# Editing a minibinder against an ArsR family regulator

The target is a bacterial ArsR family transcriptional regulator.

Target sequence: MERALEVFAAMSDRTRVRLYRLLLDAKKEIAVCELIDAVQESQYNVSRHLQVLKTAGLAKENRRGRWILYSVADNDGPDVSGVVMSMDEKAFKEDRARLKKRLSLRNGDEIVSCTLARELMETTKGGSDK

Starting binder sequence: SEQRKLMNELLEAYNKFKELFEKKKAGEEVDEEELNEAIFDVLEAFAKFYKKYPNDPELRRVARDFLRAVQ

The predicted pose of the binder on its target:
């Protein structure tokens, strides 16, 4: 319906599609800073895109303490997820690998701060000067 | 007209996507990067049209066809 057209149009941005695909693949709550690290975009842009997804009913936001978490909304009306899931996963492979690495820093359910995560990941980055 | 121009761009993008996607479904070799670009082209053209002409019934038809094609 009119809502469905609005939701479909919300998928017109490549970074927004990349974020949505990460949420679909992860099937769990992901912190904003973890998504930022995964897609390698600015905090401002990622936050703006997540709000668009939330307003469109494609993602839901949950605050847990100082963390803002995102996950796929259970009651998305149109089957837009089918469009995104039909896309070749090779286009999202790097995003998924970076997210997997970032999530591996969690201690059980404890999310690692963006600052600490960046320090841990920078000690292992390629092209290091030894 | 601008409305017709934007709808023609959307239909052109959709037809290219559908051609590539049908080849893939038939087991033919398809450039996956080209197919993903075609999908983004459809989405971008859709949003451009929707922003200016959200009530055009042909837009609703194209959306349904696109969703049906990927199922």
């Amino acid at each position: 319906m009119e809502r469905a057209l609005e939701v479909f149009a919300a998928m017109s941005d490549r970074t927004r599609v990349r974020l949505y695909r990460l949420l679909l693949d992860a099937k769990k709550e992901i912190a904003v800073c973890e998504l930022i690290d995964a897609v390698q975009e600015s905090q401002y842009n990622v936050s703006r895109h997540l709000q668009v997804l939330k307003t469109a009913g494609l993602a839901k936001e949950n605050r847990r303490g100082r963390w803002i978490l995102y996950s796929v909304a259970d009651n998305d009306g149109p089957d837009v997820s089918g469009v995104v899931m039909s896309m070749d996963e090779k286009a999202f492979k790097e995003d998924r690998a970076r997210l997997k690495k970032r999530l591996s820093l969690r201690n059980g359910d404890e999310i690692v701060s963006c600052t600490l995560a960046r320090e841990l990941m920078e000690t292992t980055k390629g092209g290091s000067d030894k | 007209s601008e409305q017709r121009k934007l709808m023609n761009e959307l239909l052109e993008a959709y037809n290219k996507f559908k051609e590539l996607f049908e080849k893939k479904k038939a087991g033919e070799e398809v450039d996956e990067e080209e197919l993903n670009e075609a999908i983004f082209d459809v989405l971008e053209a859709f949003a451009k049209f929707y922003k200016k002409y959200p009530n055009d019934p042909e837009l609703r038809r194209v959306a349904r066809d696109f969703l049906r094609a990927v199922q």

All structures and outcomes here are model predictions, and none has been tested by experiment.

## V70P

Problem: What does V70P, in the binder's terminal loop, do to the complex?

Solution: It is predicted to be helpful and becomes the running best. V70 touches target V83, while proline also reaches G82. Elsewhere, binder F21 and K24 engage target S86, and binder I39 meets target V83. Proline's rigid ring may settle the tail against this helix.

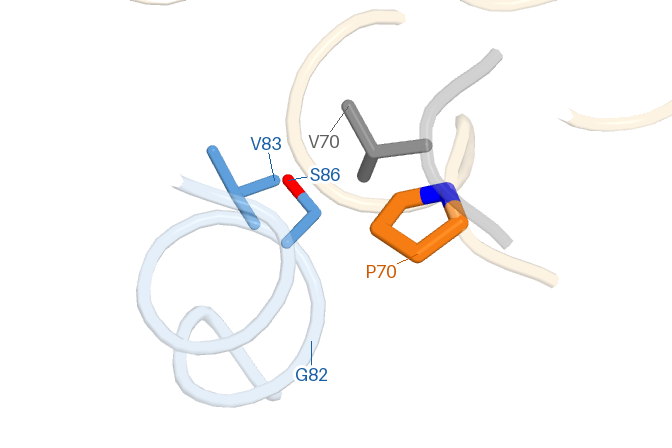
V70P beside target G82, V83 and S86, with the old side chain gray, the new one orange and target residues blue. Throughout, dashed lines are the polar contacts of just the one model drawn; some don't hold up in repeat predictions, and the text doesn't count them.

## F46L

Problem: How does the smaller side chain of F46L fare in helix 2?

Solution: It is predicted to stabilize the complex greatly and is carried forward. Phenylalanine spans target L5, F8 and A9, whereas leucine keeps only F8. The binder shifts, bringing its A47 onto target F8 and A9 and its Y50 onto target A4, while giving up some other contacts. The bulky ring may have prevented a closer fit.

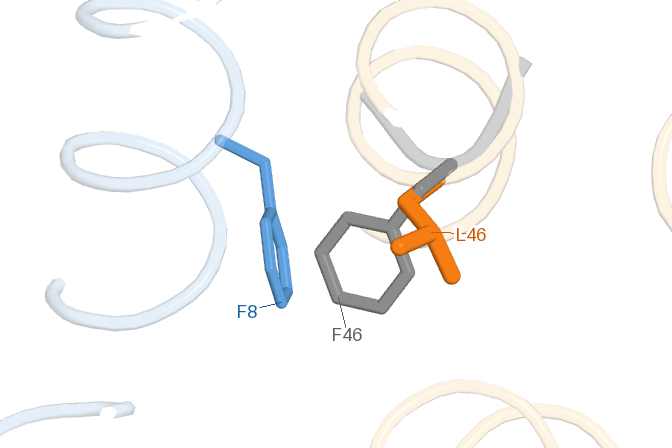
F46L near target F8, with the old binder laid onto the new pose.

## L67Y

Problem: What follows from placing L67Y in helix 3?

Solution: The edit is predicted to be harmless, but without a gain it is left behind. Tyrosine retains target F8 and P78 and trades V80 for D79, while binder P70 loses target S86. The changes may roughly cancel.

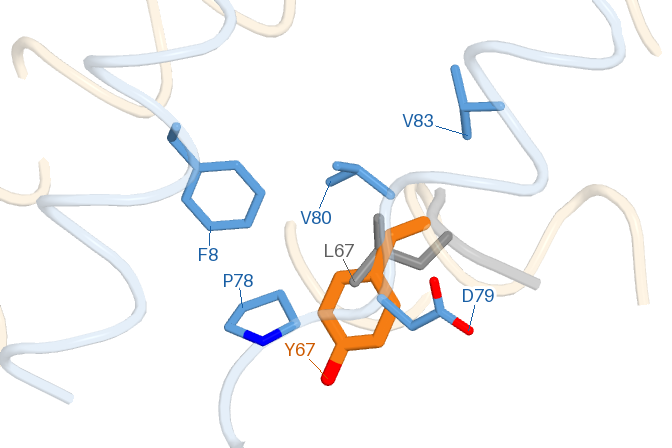
L67Y near target F8, P78, D79, V80 and V83.

## R4E

Problem: Does R4E, a charge reversal in helix 1, matter?

Solution: It is predicted to be harmless, and the running best stands. Neither side chain makes steady contact with the target, which probably explains why either charge serves.

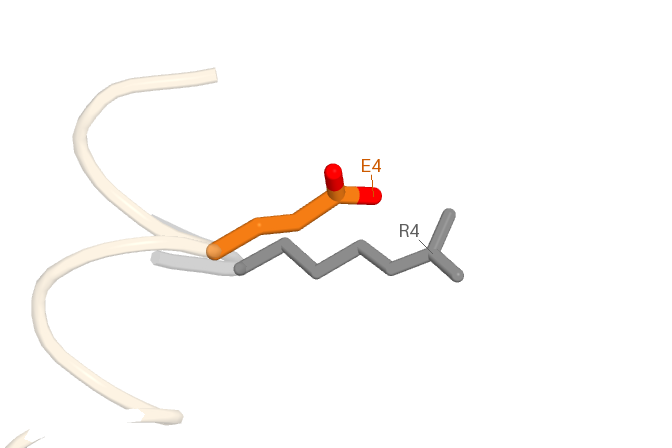
R4E, with no target residue close enough to draw.

## F21M and F40M

Problem: What happens when F21M in helix 1 joins F40M in helix 2?

Solution: Stability is predicted to stay about the same, and neither edit is kept. M21 only grazes target S86, where phenylalanine rested. M40 preserves the contacts with target R14, V17 and M87 and adds S12, suggesting that a flexible nonpolar chain can replace the ring.

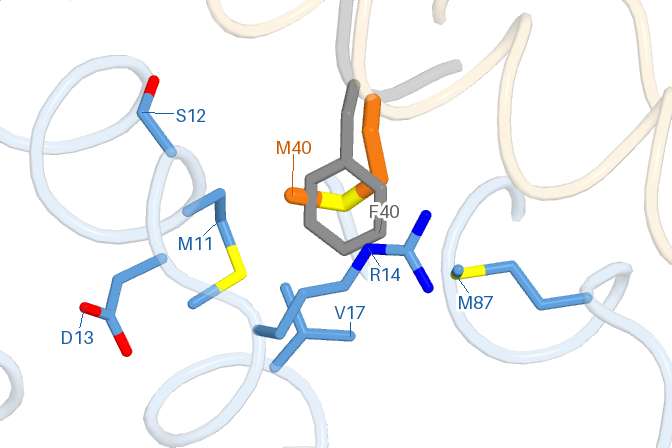
F40M near target M11, S12, D13, R14, V17 and M87.

## F21G and K24G

Problem: What is the effect of F21G and K24G, both in helix 1?

Solution: The pair is predicted to be very harmful and is dropped. Both F21's packing against target S86 and K24's hydrogen bond to that residue's backbone disappear. Glycine also tends to weaken helices, so the cost may involve the binder's fold too.

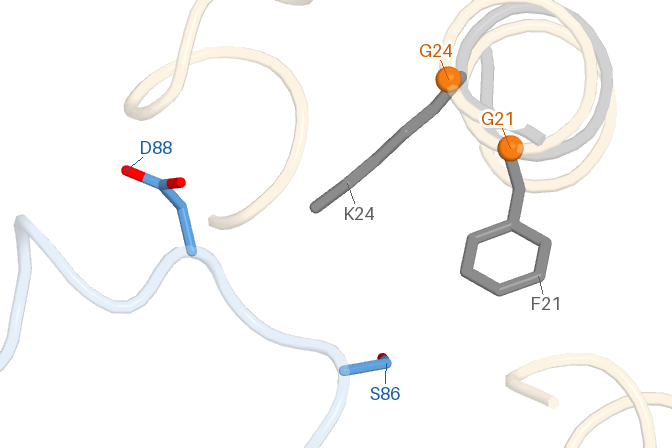
K24G and F21G near target S86 and D88.

## P54D and P70Y

Problem: How does the binder respond to the loop edits P54D and P70Y?

Solution: This variant is predicted to destabilize the complex and is set aside. D54 loses proline's contact with target M1. Y70 still covers target G82, V83 and S86, but binder K24 loses its hydrogen bond and binder I39 leaves target V83. Removing either proline could loosen the structure.

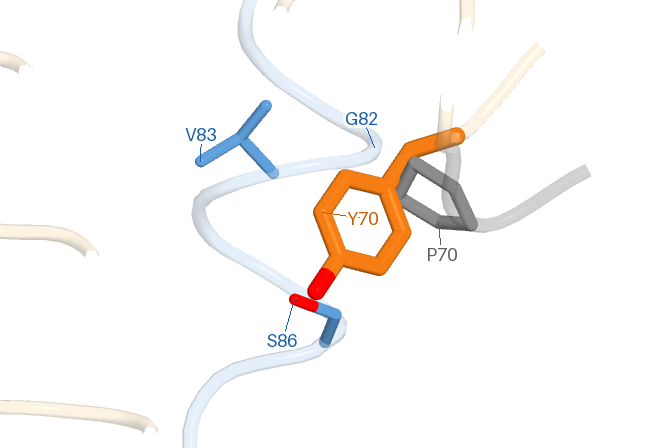
P70Y beside target G82, V83 and S86.

## L67F

Problem: What does L67F do in helix 3?

Solution: The edit is predicted to destabilize the complex severely, so leucine stays. Phenylalanine keeps target F8, P78 and V80 and adds D79, but binder A47 loses target F8 and A9, and binder Y50 loses target A4. These distant losses may be the cost, though the local contacts do not explain why the similar tyrosine is tolerated.

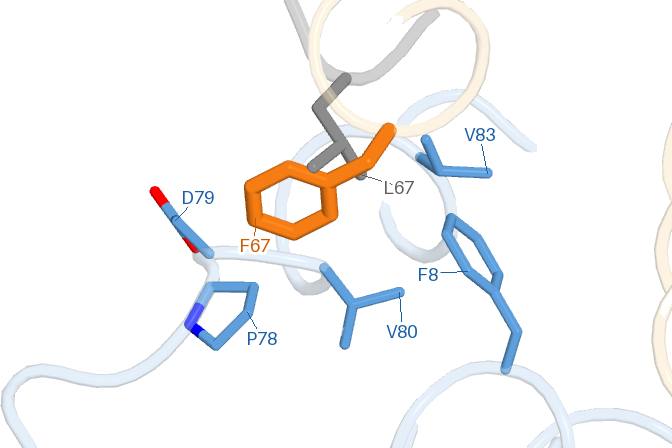
L67F near target F8, P78, D79, V80 and V83.

## K24I and F40D

Problem: What comes of combining K24I in helix 1 with F40D in helix 2?

Solution: The combination is predicted to be very harmful and is discarded. No reliable bound arrangement emerges, so new contacts cannot be read. Isoleucine cannot offer a side-chain hydrogen bond to target S86, and aspartate seems ill suited to nonpolar target V17 and M87. Either could be responsible.

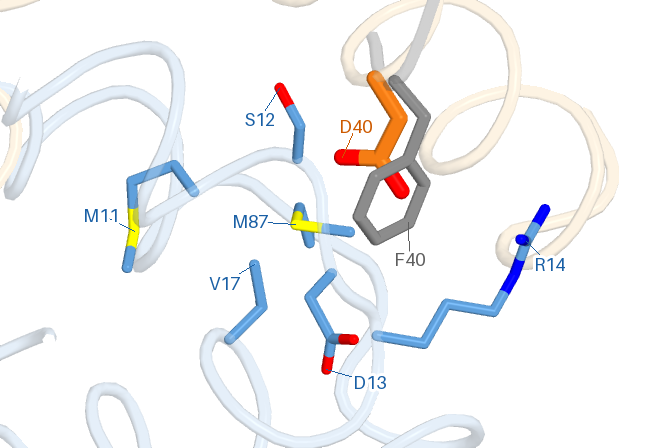
F40D near target M11, S12, D13, R14, V17 and M87, with the variant laid onto the earlier design's pose.

## V30I and L43F

Problem: How do V30I in a loop and L43F in helix 2 fare together?

Solution: They are predicted to be helpful, and both enter the running best. L43 touches only target M11, whereas phenylalanine also reaches F8, S12, V80 and V83. Position 30 has no lasting target contact before or after. Better filling of a largely nonpolar hollow is the likely reason, although L43F is not tested alone.

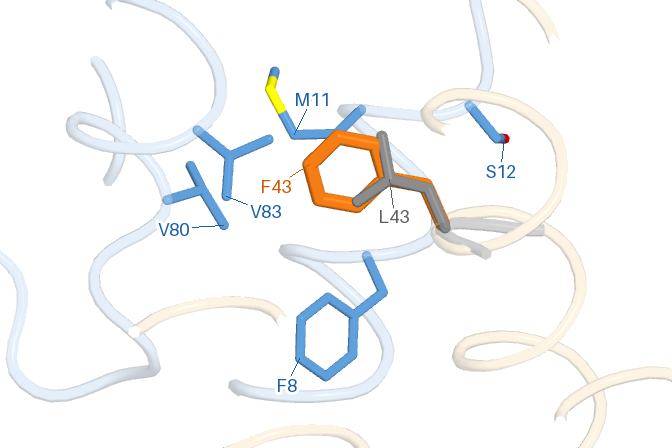
L43F among target F8, M11, S12, V80 and V83.

## N36E and E44K

Problem: What do N36E and E44K, both in helix 2, change?

Solution: Together they are predicted to stabilize the complex, and both are adopted. E36 keeps asparagine's contact with target M87 and forms a salt bridge with target R14, which binder E37 relinquishes. E44 only brushes target S12, while K44 rests against it and hydrogen bonds to it through its own backbone. Either edit may supply the gain.

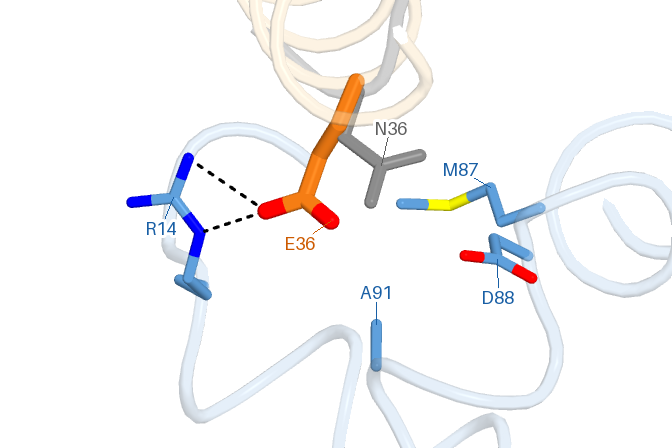
N36E near target R14, M87, D88 and A91.

## L46E and P70L

Problem: What results from L46E in helix 2 with P70L in the terminal loop?

Solution: The result is predicted to be very harmful, leaving the running best unchanged. E46 still meets target F8, but puts a charge against a nonpolar ring, which is probably costly. L70 keeps target V83 and loses G82 and S86. The binder also shifts, and its F21 leaves target S86.

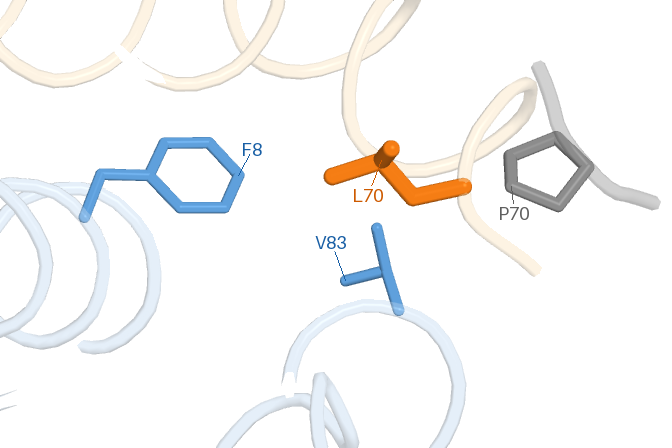
P70L near target F8 and V83, with the old binder laid onto the new pose.

## F43L and L46E

Problem: How does helix 2 take F43L together with L46E?

Solution: These edits are predicted to destabilize the complex greatly and are not kept. L43 holds target F8 and M11 and gains S12, but lets go of V80 and V83. E46 again lies against target F8, binder Y50 leaves that ring, and binder K44 loses its hydrogen bond. Both variants containing L46E fare badly, which casts suspicion on it without isolating it.

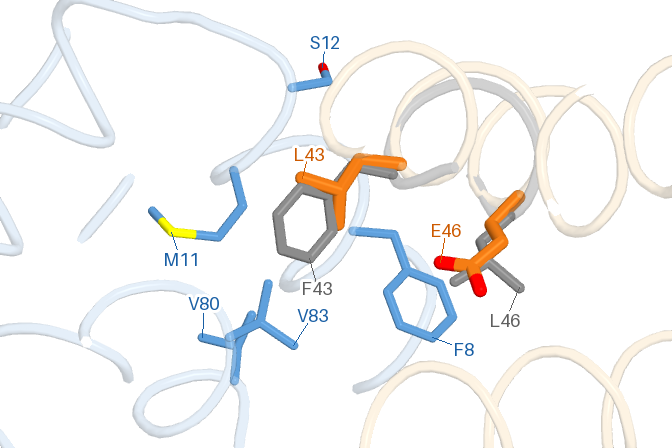
F43L and L46E near target F8, M11, S12, V80 and V83.

## E32D and F66L

Problem: What is the effect of E32D in helix 2 with F66L in helix 3?

Solution: The pair is predicted to be very harmful and is passed over. Position 32 remains an acid beside the target's acidic D88, position 66 still touches target V83, and binder L67 loses target F8. These modest changes do not readily explain so large an effect.

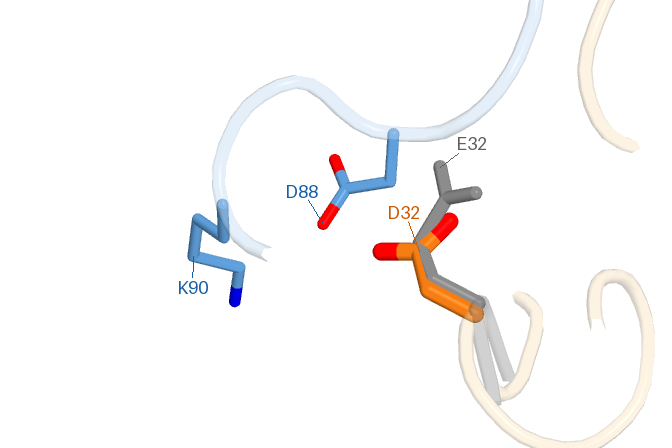
E32D near target D88 and K90.

## F40E and L67Y

Problem: What happens when F40E in helix 2 accompanies L67Y in helix 3?

Solution: The variant is predicted to destabilize the complex severely and is dropped. E40 forms a salt bridge with target R14 but abandons S12, V17 and M87. Binder E36 loses its own bridge, and binder K44 its hydrogen bond. Y67 keeps leucine's contacts and adds target D79. Since L67Y alone is tolerated in an earlier design, F40E is the likelier cause.

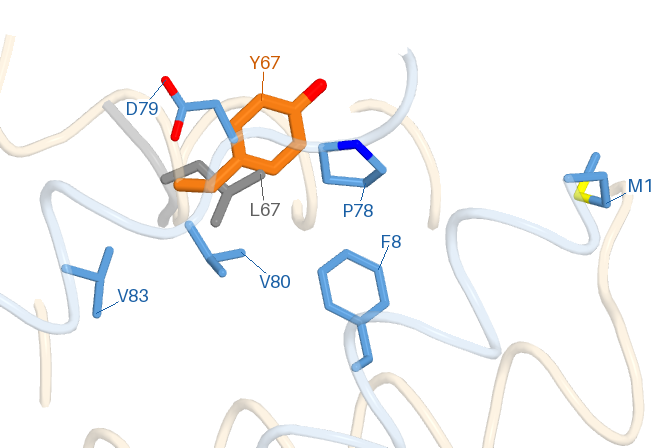
L67Y near target M1, F8, P78, D79, V80 and V83.

## E36R and F66K

Problem: How do E36R in helix 2 and F66K in helix 3 affect the complex?

Solution: They are predicted to be very harmful, and neither is retained. The binder has no dependable placement on the target. In the previous arrangement, R36 would face the like charge of target R14, and K66 would bring a charge to nonpolar target V83. Both are plausible penalties.

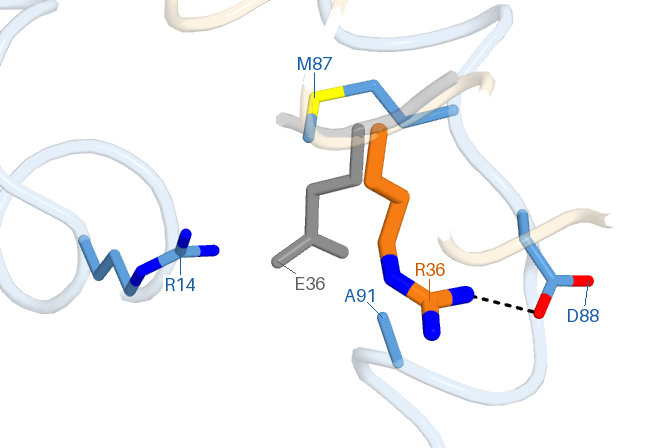
E36R near target R14, M87, D88 and A91.

## Y50W and L67I

Problem: What follows from Y50W in helix 2 with L67I in helix 3?

Solution: The pair is predicted to be harmless, and the running best holds. Tryptophan keeps target A4, L5 and F8 and extends to M1. Isoleucine keeps target P78 but loses F8 and V80. A gain may offset a loss, or both may matter little.

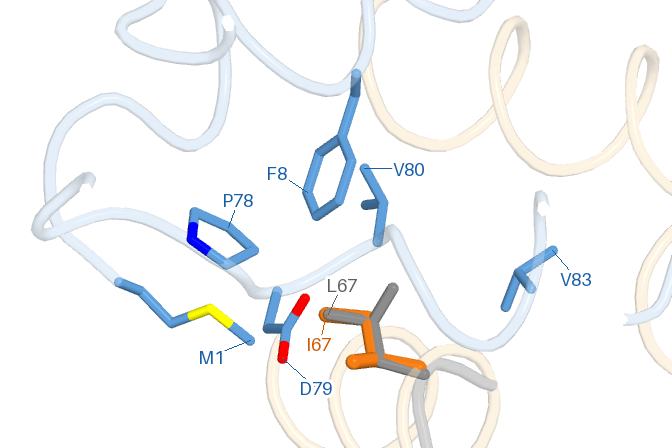
L67I near target M1, F8, P78, D79, V80 and V83.

## F40E and F66W

Problem: What does F40E in helix 2 do alongside F66W in helix 3?

Solution: This combination is predicted to destabilize the complex greatly and is not adopted. E40 scarcely reaches target S12 and R14 and loses V17 and M87, while W66 stays on target V83. Binder F21 leaves target S86, and binder K44 loses its hydrogen bond. Every variant with an acid at position 40 fares badly, suggesting a need for nonpolar bulk, though each carries another edit.

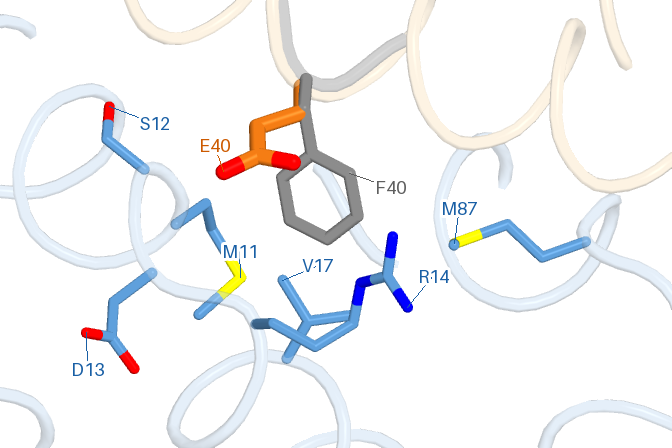
F40E near target M11, S12, D13, R14, V17 and M87.

## What this target wants from a binder

The overall best design carries V30I, N36E, L43F, E44K, F46L and P70 from V70P, and is predicted to form a far more stable complex than the starting binder.

Final binder sequence: SEQRKLMNELLEAYNKFKELFEKKKAGEEIDEEELEEAIFDVFKALAKFYKKYPNDPELRRVARDFLRAPQ

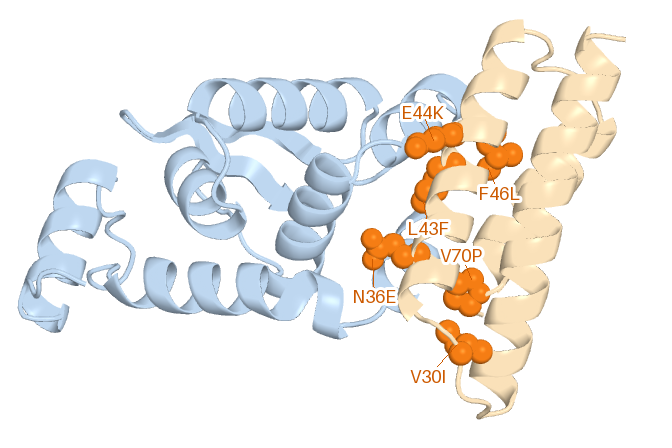
The whole final complex, with the target pale blue, the binder pale orange and side chains that differ from the start as orange spheres.

The predictions favor a nonpolar core on binder helix 2, sized to each site: phenylalanine or methionine at 40 against target V17 and M87, phenylalanine at 43 among target F8, M11, V80 and V83, and the smaller leucine at 46 against target F8. Binder A47 and an aromatic residue at 50 cover the target's first helix. Binder F66, L67 and P70 line the target's stretch from P78 to S86.

Around that core, they favor keeping binder F21 and K24 at target S86, E36 opposite target R14, and K44 beside target S12.

They disfavor phenylalanine at binder positions 46 and 67. Paired edits also warn, less conclusively, against acids at 40 or 46, positive charges at 36 or 66, glycines at 21 and 24, and replacing F66 or P70. A new salt bridge appears to be a poor trade for lost nonpolar packing.